# Designing a nanobody against a LysR-type helix-turn-helix domain

This site mixes two kinds of chemistry. Its helices and loops expose leucine and valine side chains, which favor burial, right beside aspartate and glutamate carboxylates, which are costly to take out of water. A binder has to cover the first kind without stranding the second. The target is an HTH lysR-type domain-containing protein from Pseudomonadota, possibly just one domain of it, and the binder is a nanobody (VHH).

Target sequence: MPVSSKTEDLEAFLTVVDTGSFSSAANLLNQQVAKVSRAVTRLEDGLDVTLLNRTTRRLELTEEGELFLQYAETG

Starting nanobody: QVQLVESGGGLVQTGDSLRLSCAASGRTEDFYAVGWFRQAPGKERELVAAIIRLFNRTYYADFAKGRFTISRDNAKNMLYLRMSSLKPEDTAVYYCAAREGRYSLFDVEGYDYWGQGTQVTVSS

Predicted structure:
Amino acid sequence: MPVSSKTEDLEAFLTVVDTGSFSSAANLLNQQVAKVSRAVTRLEDGLDVTLLNRTTRRLELTEEGELFLQYAETG
Amino acid sequence: QVQLVESGGGLVQTGDSLRLSCAASGRTEDFYAVGWFRQAPGKERELVAAIIRLFNRTYYADFAKGRFTISRDNAKNMLYLRMSSLKPEDTAVYYCAAREGRYSLFDVEGYDYWGQGTQVTVSS
């Protein structure tokens, strides 16, 4: 399991959460929005869960997303 | 019960460095992020820099990049802002702030706790 590819996808996800949008995250990471979106999708696919609720009018974590962050915070 | 108290402000000259400190007390374990804001006379309060608890990720406003460094000491419950190469444009009241909620890190509205502020004045 390549550490660098998971680290990049995790960073993209965390930046989206911190900023509240894919566009803001893309700007901070100096990347295209599509690349940030694909990185989050890869993370979700690798975990076989949905972390972000993209069907709401604003960005929200799913329950699995909340648990994932709690796990990441405790190591 | 959460209290944030800034210190270290003052009058300095263009080109000087200054370190601001923020002492946090009370229940701080729920903070998602801590940071520094500033407000110049007649302007809106704006983010200077922030630290996210998870992995100590840092974010800086464009005007702060390369000149300011945010850091914290978890054992002492302290947040710092080291400011270098200060300019008259950096004159403002600097506020320590903390938030429990995620998202929109740059929005003033998202921060739950605020200090009283410390004045930094940079003369030419």

All structures and effects on binding described here are computed, not measured. Numbering runs sequentially along each chain and follows no antibody scheme. Target residues are always labelled as such, and all others belong to the nanobody. Each variant is made from the baseline, meaning the best design so far.

At the start, target D18 is ringed by Y32 of CDR1, by I52, R57 and Y59 of CDR2, and by the CDR3 backbone at S104 and L105.

## R53K, R102Y and L105K

Relative to the baseline, R53K with R102Y and L105K is predicted to bind worse. In the baseline, R53 of CDR2 forms a salt bridge with target E73, while R102 of CDR3 pairs with target E66 and E73 and lies against target V17 and L69. L105 hydrogen-bonds to target D18, backbone to backbone. The variant cannot be placed reliably on the target. Losing the charge at 102 may matter, but the effects are not separable.

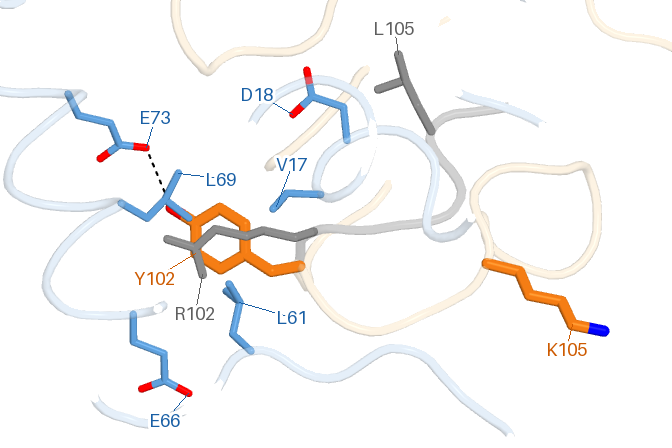
R102Y and L105K near target V17, D18, E66 and E73, with old side chains in gray, new ones in orange and target residues in blue. In every panel, a dashed line is a polar contact in that particular model; the text follows the consensus of the predictions, so the two can differ.

## S104Y, L105N and F106I

The prediction for S104Y, L105N and F106I together is reduced affinity. The backbone of this CDR3 stretch hydrogen-bonds to that of target D18 and T19, and F106 rests on target L28. No dependable complex emerges for the variant. Such close backbone pairing may leave little room for a tyrosine at 104.

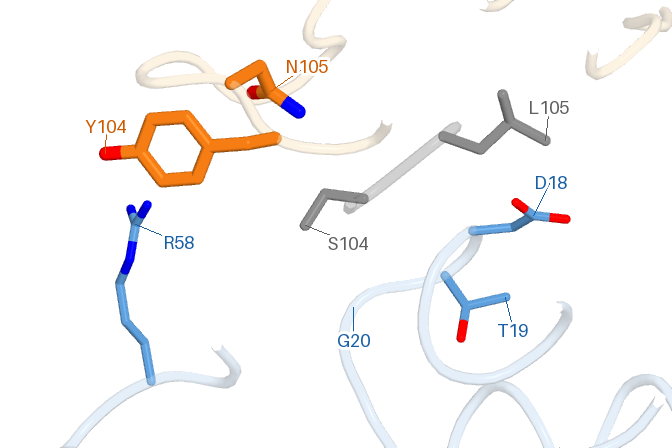
S104Y and L105N, with the variant overlaid on the baseline pose beside target D18, T19, G20 and R58.

## R53S, R57A and S104Y

The R53S, R57A, S104Y variant is expected to be less able to bind the target. Serine and alanine cannot reproduce the salt bridges from R53 to target E73 and from R57 to target D18, and R57 also lies along target L14. The new arrangement is uncertain, so lost charge and added bulk at 104 both remain possible causes.

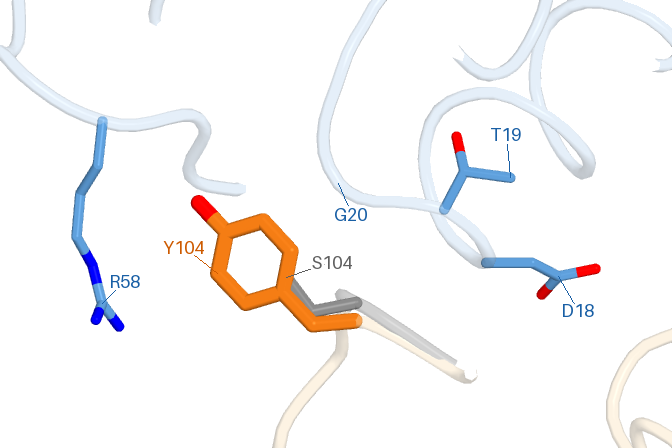
S104Y, superimposed on the baseline pose near target D18, T19, G20 and R58.

## S104F and L105Q

Compared with the baseline, S104F with L105Q is modelled as binding worse. Both original residues engage the target through main-chain atoms, S104 with target D18 and T19, and L105 with target D18. Those atoms remain, yet the variant has no well-defined position on the target. Side chains here probably influence whether the loop can bring its backbone into place.

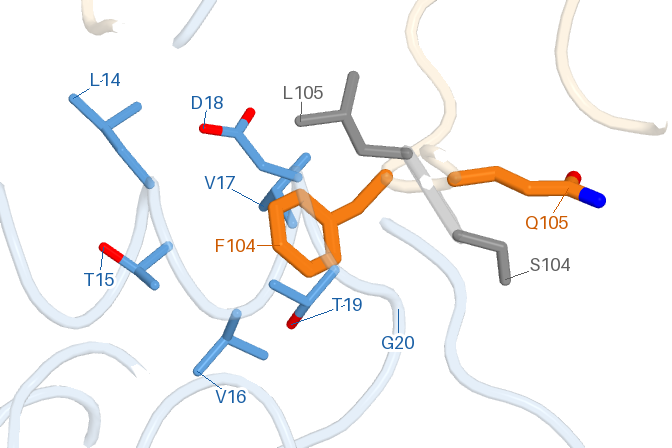
S104F and L105Q, overlaid on the baseline pose along target L14 to G20.

## L105I

L105I alone is predicted to enhance affinity. Isoleucine keeps leucine's backbone hydrogen bond to target D18 and also packs against that residue. The two side chains are isomers, but isoleucine branches nearer the backbone, which plausibly puts its bulk where the chains meet. L105I is carried forward into the new baseline.

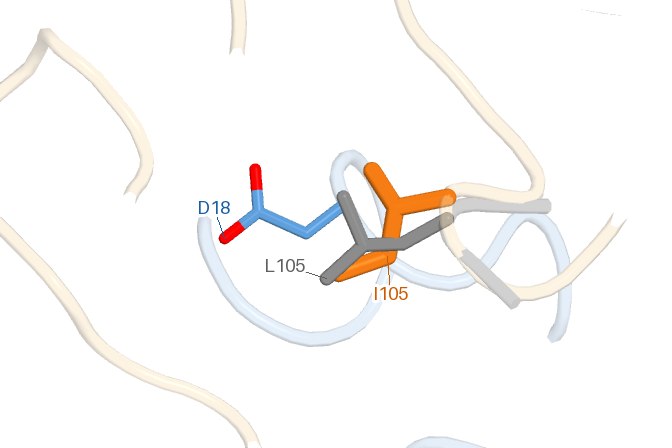
L105I beside target D18.

## R57K and Y103E

R57K with Y103E is expected to leave the nanobody far less able to bind. R57 pairs with target D18, hydrogen-bonds to target T15 and touches target L14. In CDR3, Y103 covers target V17, L59 and L61 and hydrogen-bonds to the backbone of target V17 and L61. The variant's contacts cannot be assigned. Glutamate may suit this nonpolar patch near target E66 poorly, and lysine lacks arginine's broad hydrogen-bonding edge, so either could contribute.

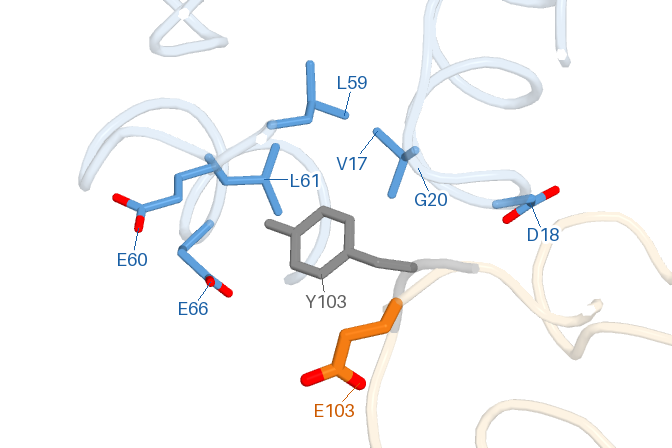
Y103E, laid over the baseline pose among target V17, L59, L61 and E66.

## R53N, F55P and Y59K

Against the baseline, R53N with F55P and Y59K is predicted to bind far worse. These CDR2 substitutions replace R53, which pairs with target E73, F55, which leans on target L14, and Y59, which hydrogen-bonds to target D18 and lies against target D18 and L28. No reliable binding mode remains. Proline could also distort the loop, but no single cause can be picked out.

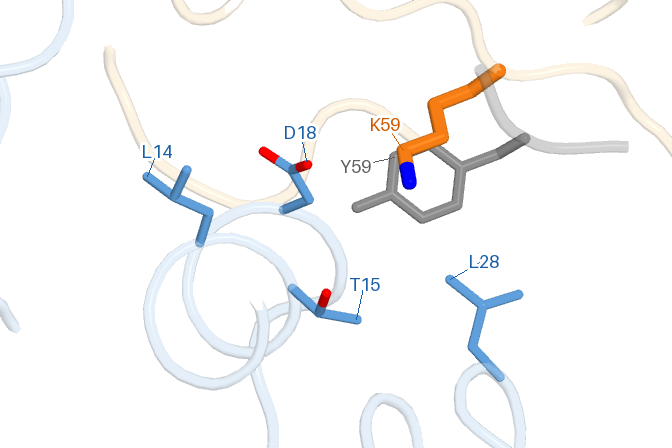
Y59K with target L14, T15, D18 and L28.

## L54H and Y103I

The computed effect of L54H with Y103I on affinity is about neutral. L54 touches target A72 and E73, and histidine keeps only the latter. I103 still meets target V17 and L59 and adds target E60, but gives up tyrosine's hydrogen bonds and its contact with target L61.

Elsewhere, R53 loses its salt bridge to target E73 and R102 leaves target V17, while F55 gains packing against target L69, A72 and E73. Gains and losses appear to balance, and the baseline stays unchanged.

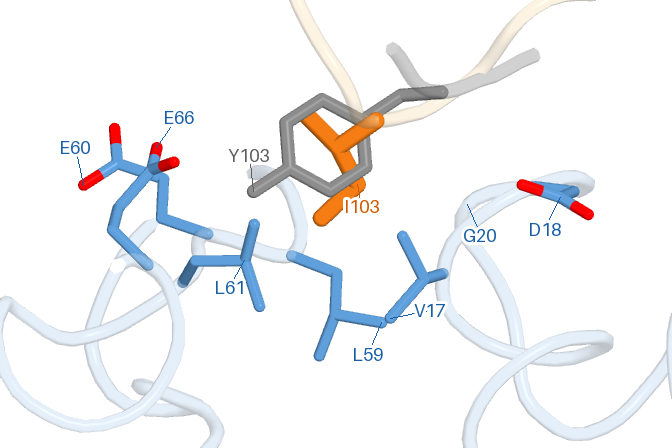
Y103I among target V17, L59, E60 and L61.

## F55R and I105L

The F55R, I105L variant is expected to be less able to bind. It puts a charge in place of the ring that meets target L14 and removes the isoleucine that fits against target D18. Its own placement is uncertain. Since I105L undoes an earlier gain, it probably accounts for at least part of the loss.

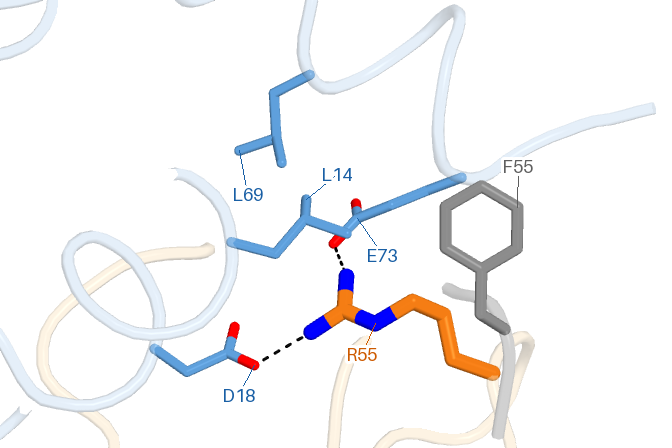
F55R near target L14, D18, L69 and E73.

## I52F, R53N and Y103W

Relative to the baseline, I52F with R53N and Y103W is computed to bind far worse. I52 sits against target D18, R53 pairs with target E73, and Y103 lies on target V17, L59 and L61. Larger rings at 52 and 103 may crowd the interface, though without a trustworthy structure of the complex this remains a guess.

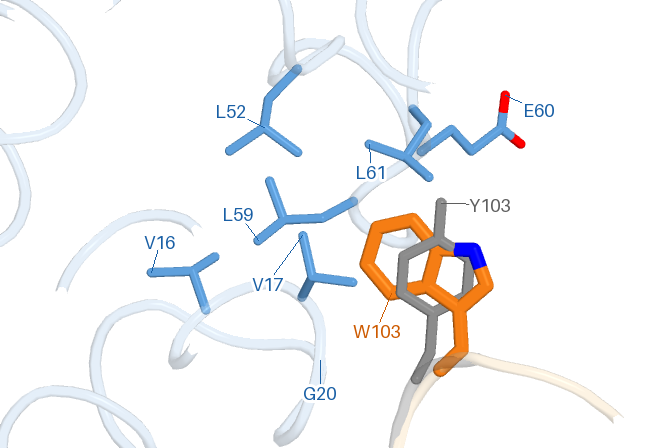
Y103W beside target V17, G20, L59 and L61.

## R53L, Y59A and S104I

For R53L, Y59A and S104I together, the prediction is a large drop in affinity. Leucine cannot form a salt bridge with target E73, and alanine lacks the ring and hydroxyl that Y59 offers target D18 and L28. Isoleucine adds bulk where the S104 backbone bonds to target D18. Any of these could explain why the variant settles into no clear position.

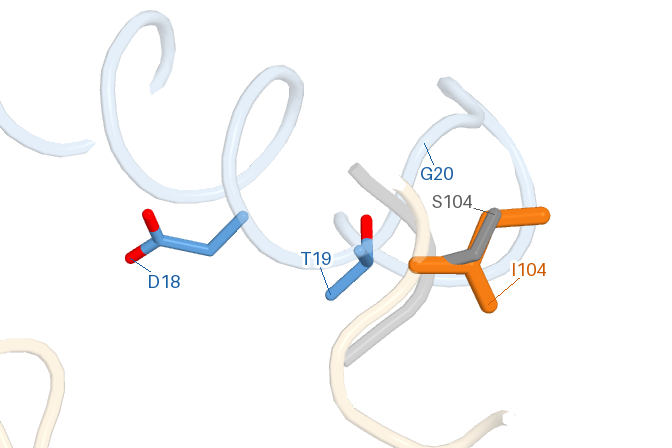
S104I, superimposed on the baseline pose next to target D18, T19 and G20.

## Y103G and S104D

Y103G with S104D is expected to leave the nanobody better able to bind. Glycine gives up tyrosine's packing and hydrogen bonds around target V17, L59 and L61, and only grazes target V17, D18 and T19. D104 rests against target T19, replacing serine's backbone bond to target D18, and I105 stops packing against target D18.

These contacts, mostly losses, do not explain the gain. Glycine's flexibility may let CDR3 take a more suitable shape, but neither substitution is tested alone. Both join the baseline.

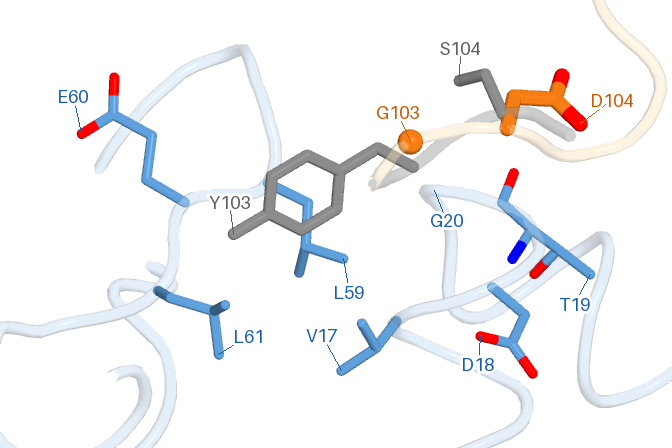
Y103G and S104D with target V17, D18, T19, L59 and L61.

## Y32H and I52V

Compared with the baseline, Y32H with I52V is predicted to bind better. Y32 hydrogen-bonds to target D18, whereas histidine hardly reaches it. Valine preserves isoleucine's packing against the same aspartate. No new contact accounts for the result, although smaller side chains might ease crowding around target D18. Both substitutions are carried forward.

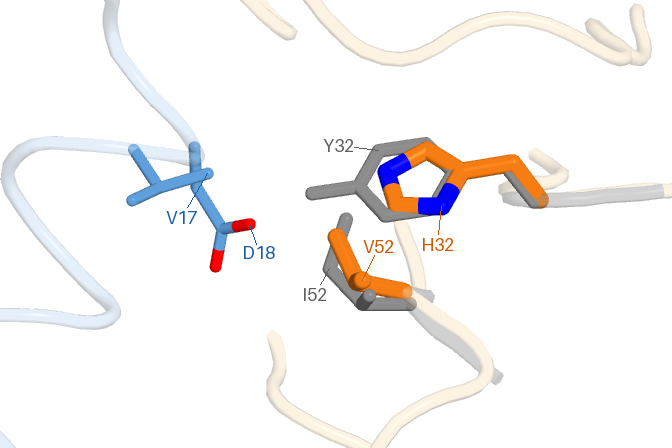
Y32H and I52V next to target V17 and D18.

## F55K

On its own, F55K is predicted to reduce affinity. Phenylalanine lies against target L14, while lysine makes only glancing contact with it. The likely cost is a hydrophobic contact lost with no charge pair gained in return. The baseline keeps F55.

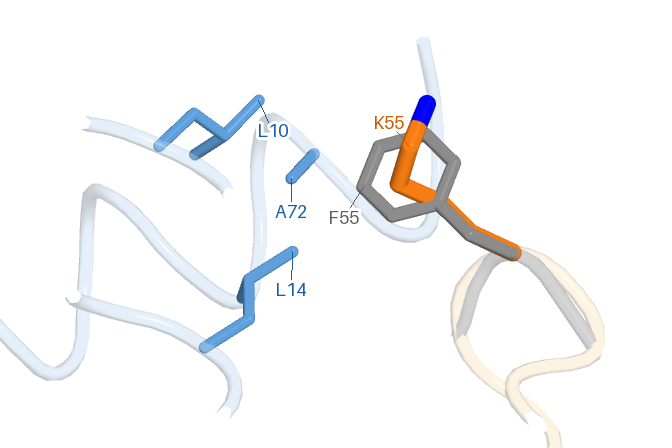
F55K near target L10, L14 and A72.

## R53W, F55K and R99Q

The R53W, F55K, R99Q variant is expected to be better able to bind. The nanobody shifts on the target, and position 55 moves from target L14 to target E73, where K55 packs and takes over the salt bridge from R53. W53 makes no consistent contact, nor does CDR3 position 99 before or after.

With the shift, H32 gains hydrogen bonds to the backbone of target V17 and D18. R57 transfers its packing from target L14 to target D18, and L54 leaves target A72 and E73. Because F55K alone is unfavorable, its value seems to depend on one or both companions, perhaps because removing R53 frees the glutamate. All three enter the baseline.

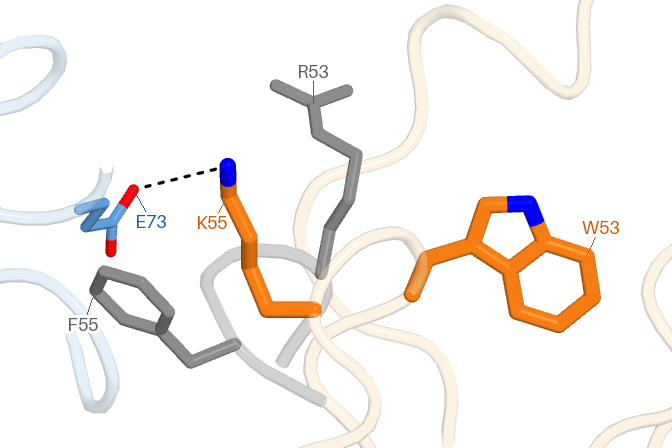
F55K and R53W near target E73, with the previous binder overlaid on the new pose.

## I105V and F106L

Relative to the baseline, I105V with F106L is predicted to bind far worse. By now I105 packs against target T19 and shares a backbone hydrogen bond with it, while F106 covers target S24 and L28. The variant yields no reliable complex. Both replacements are smaller but still nonpolar, which suggests that size and shape matter at one or both positions. Neither is kept.

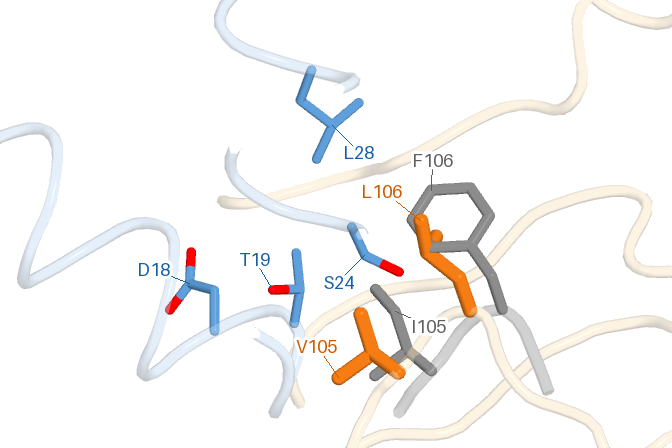
F106L and I105V, laid over the baseline pose beside target D18, T19, S24 and L28.

## The resulting design

The best design carries Y32H, I52V, R53W, F55K, R99Q, Y103G, S104D and L105I. It is predicted to bind far better than the start, and its interface is modelled with confidence.

Final nanobody: QVQLVESGGGLVQTGDSLRLSCAASGRTEDFHAVGWFRQAPGKERELVAAIVWLKNRTYYADFAKGRFTISRDNAKNMLYLRMSSLKPEDTAVYYCAAQEGRGDIFDVEGYDYWGQGTQVTVSS

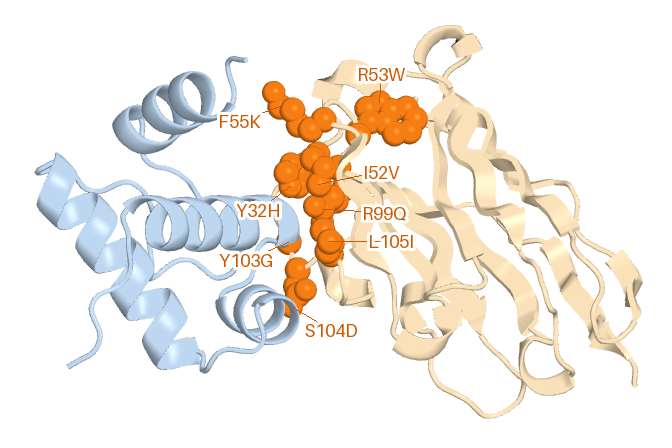
The whole final complex, with the target in pale blue, the nanobody in pale orange and side chains that differ from the start as orange spheres.

## What this target wants from a binder

The predictions favor an interface centered on target D18, with a salt bridge from R57, a hydrogen bond and packing from Y59, and a compact nonpolar neighbor in V52. H32 bonds to the target backbone alongside. Positive side chains meet the glutamates: K55 and R57 pair with target E73, and R102 pairs with target E66 while covering target V17, L59 and L61.

In CDR3, they favor glycine at 103 together with aspartate at 104, which hydrogen-bonds to target S21 and S24. Isoleucine at 105 fits target T19, and phenylalanine at 106 covers target S24 and L28. Target R58 is held by a salt bridge from D112 and by the backbone of E109 and G110.

The predictions disfavor a positive charge at 55 without an acidic partner, and shrinking 105 and 106 together. On the weaker evidence of combined substitutions, they also argue against replacing R57 or Y59, placing bulky hydrophobic side chains at 104, or putting polar ones at 105.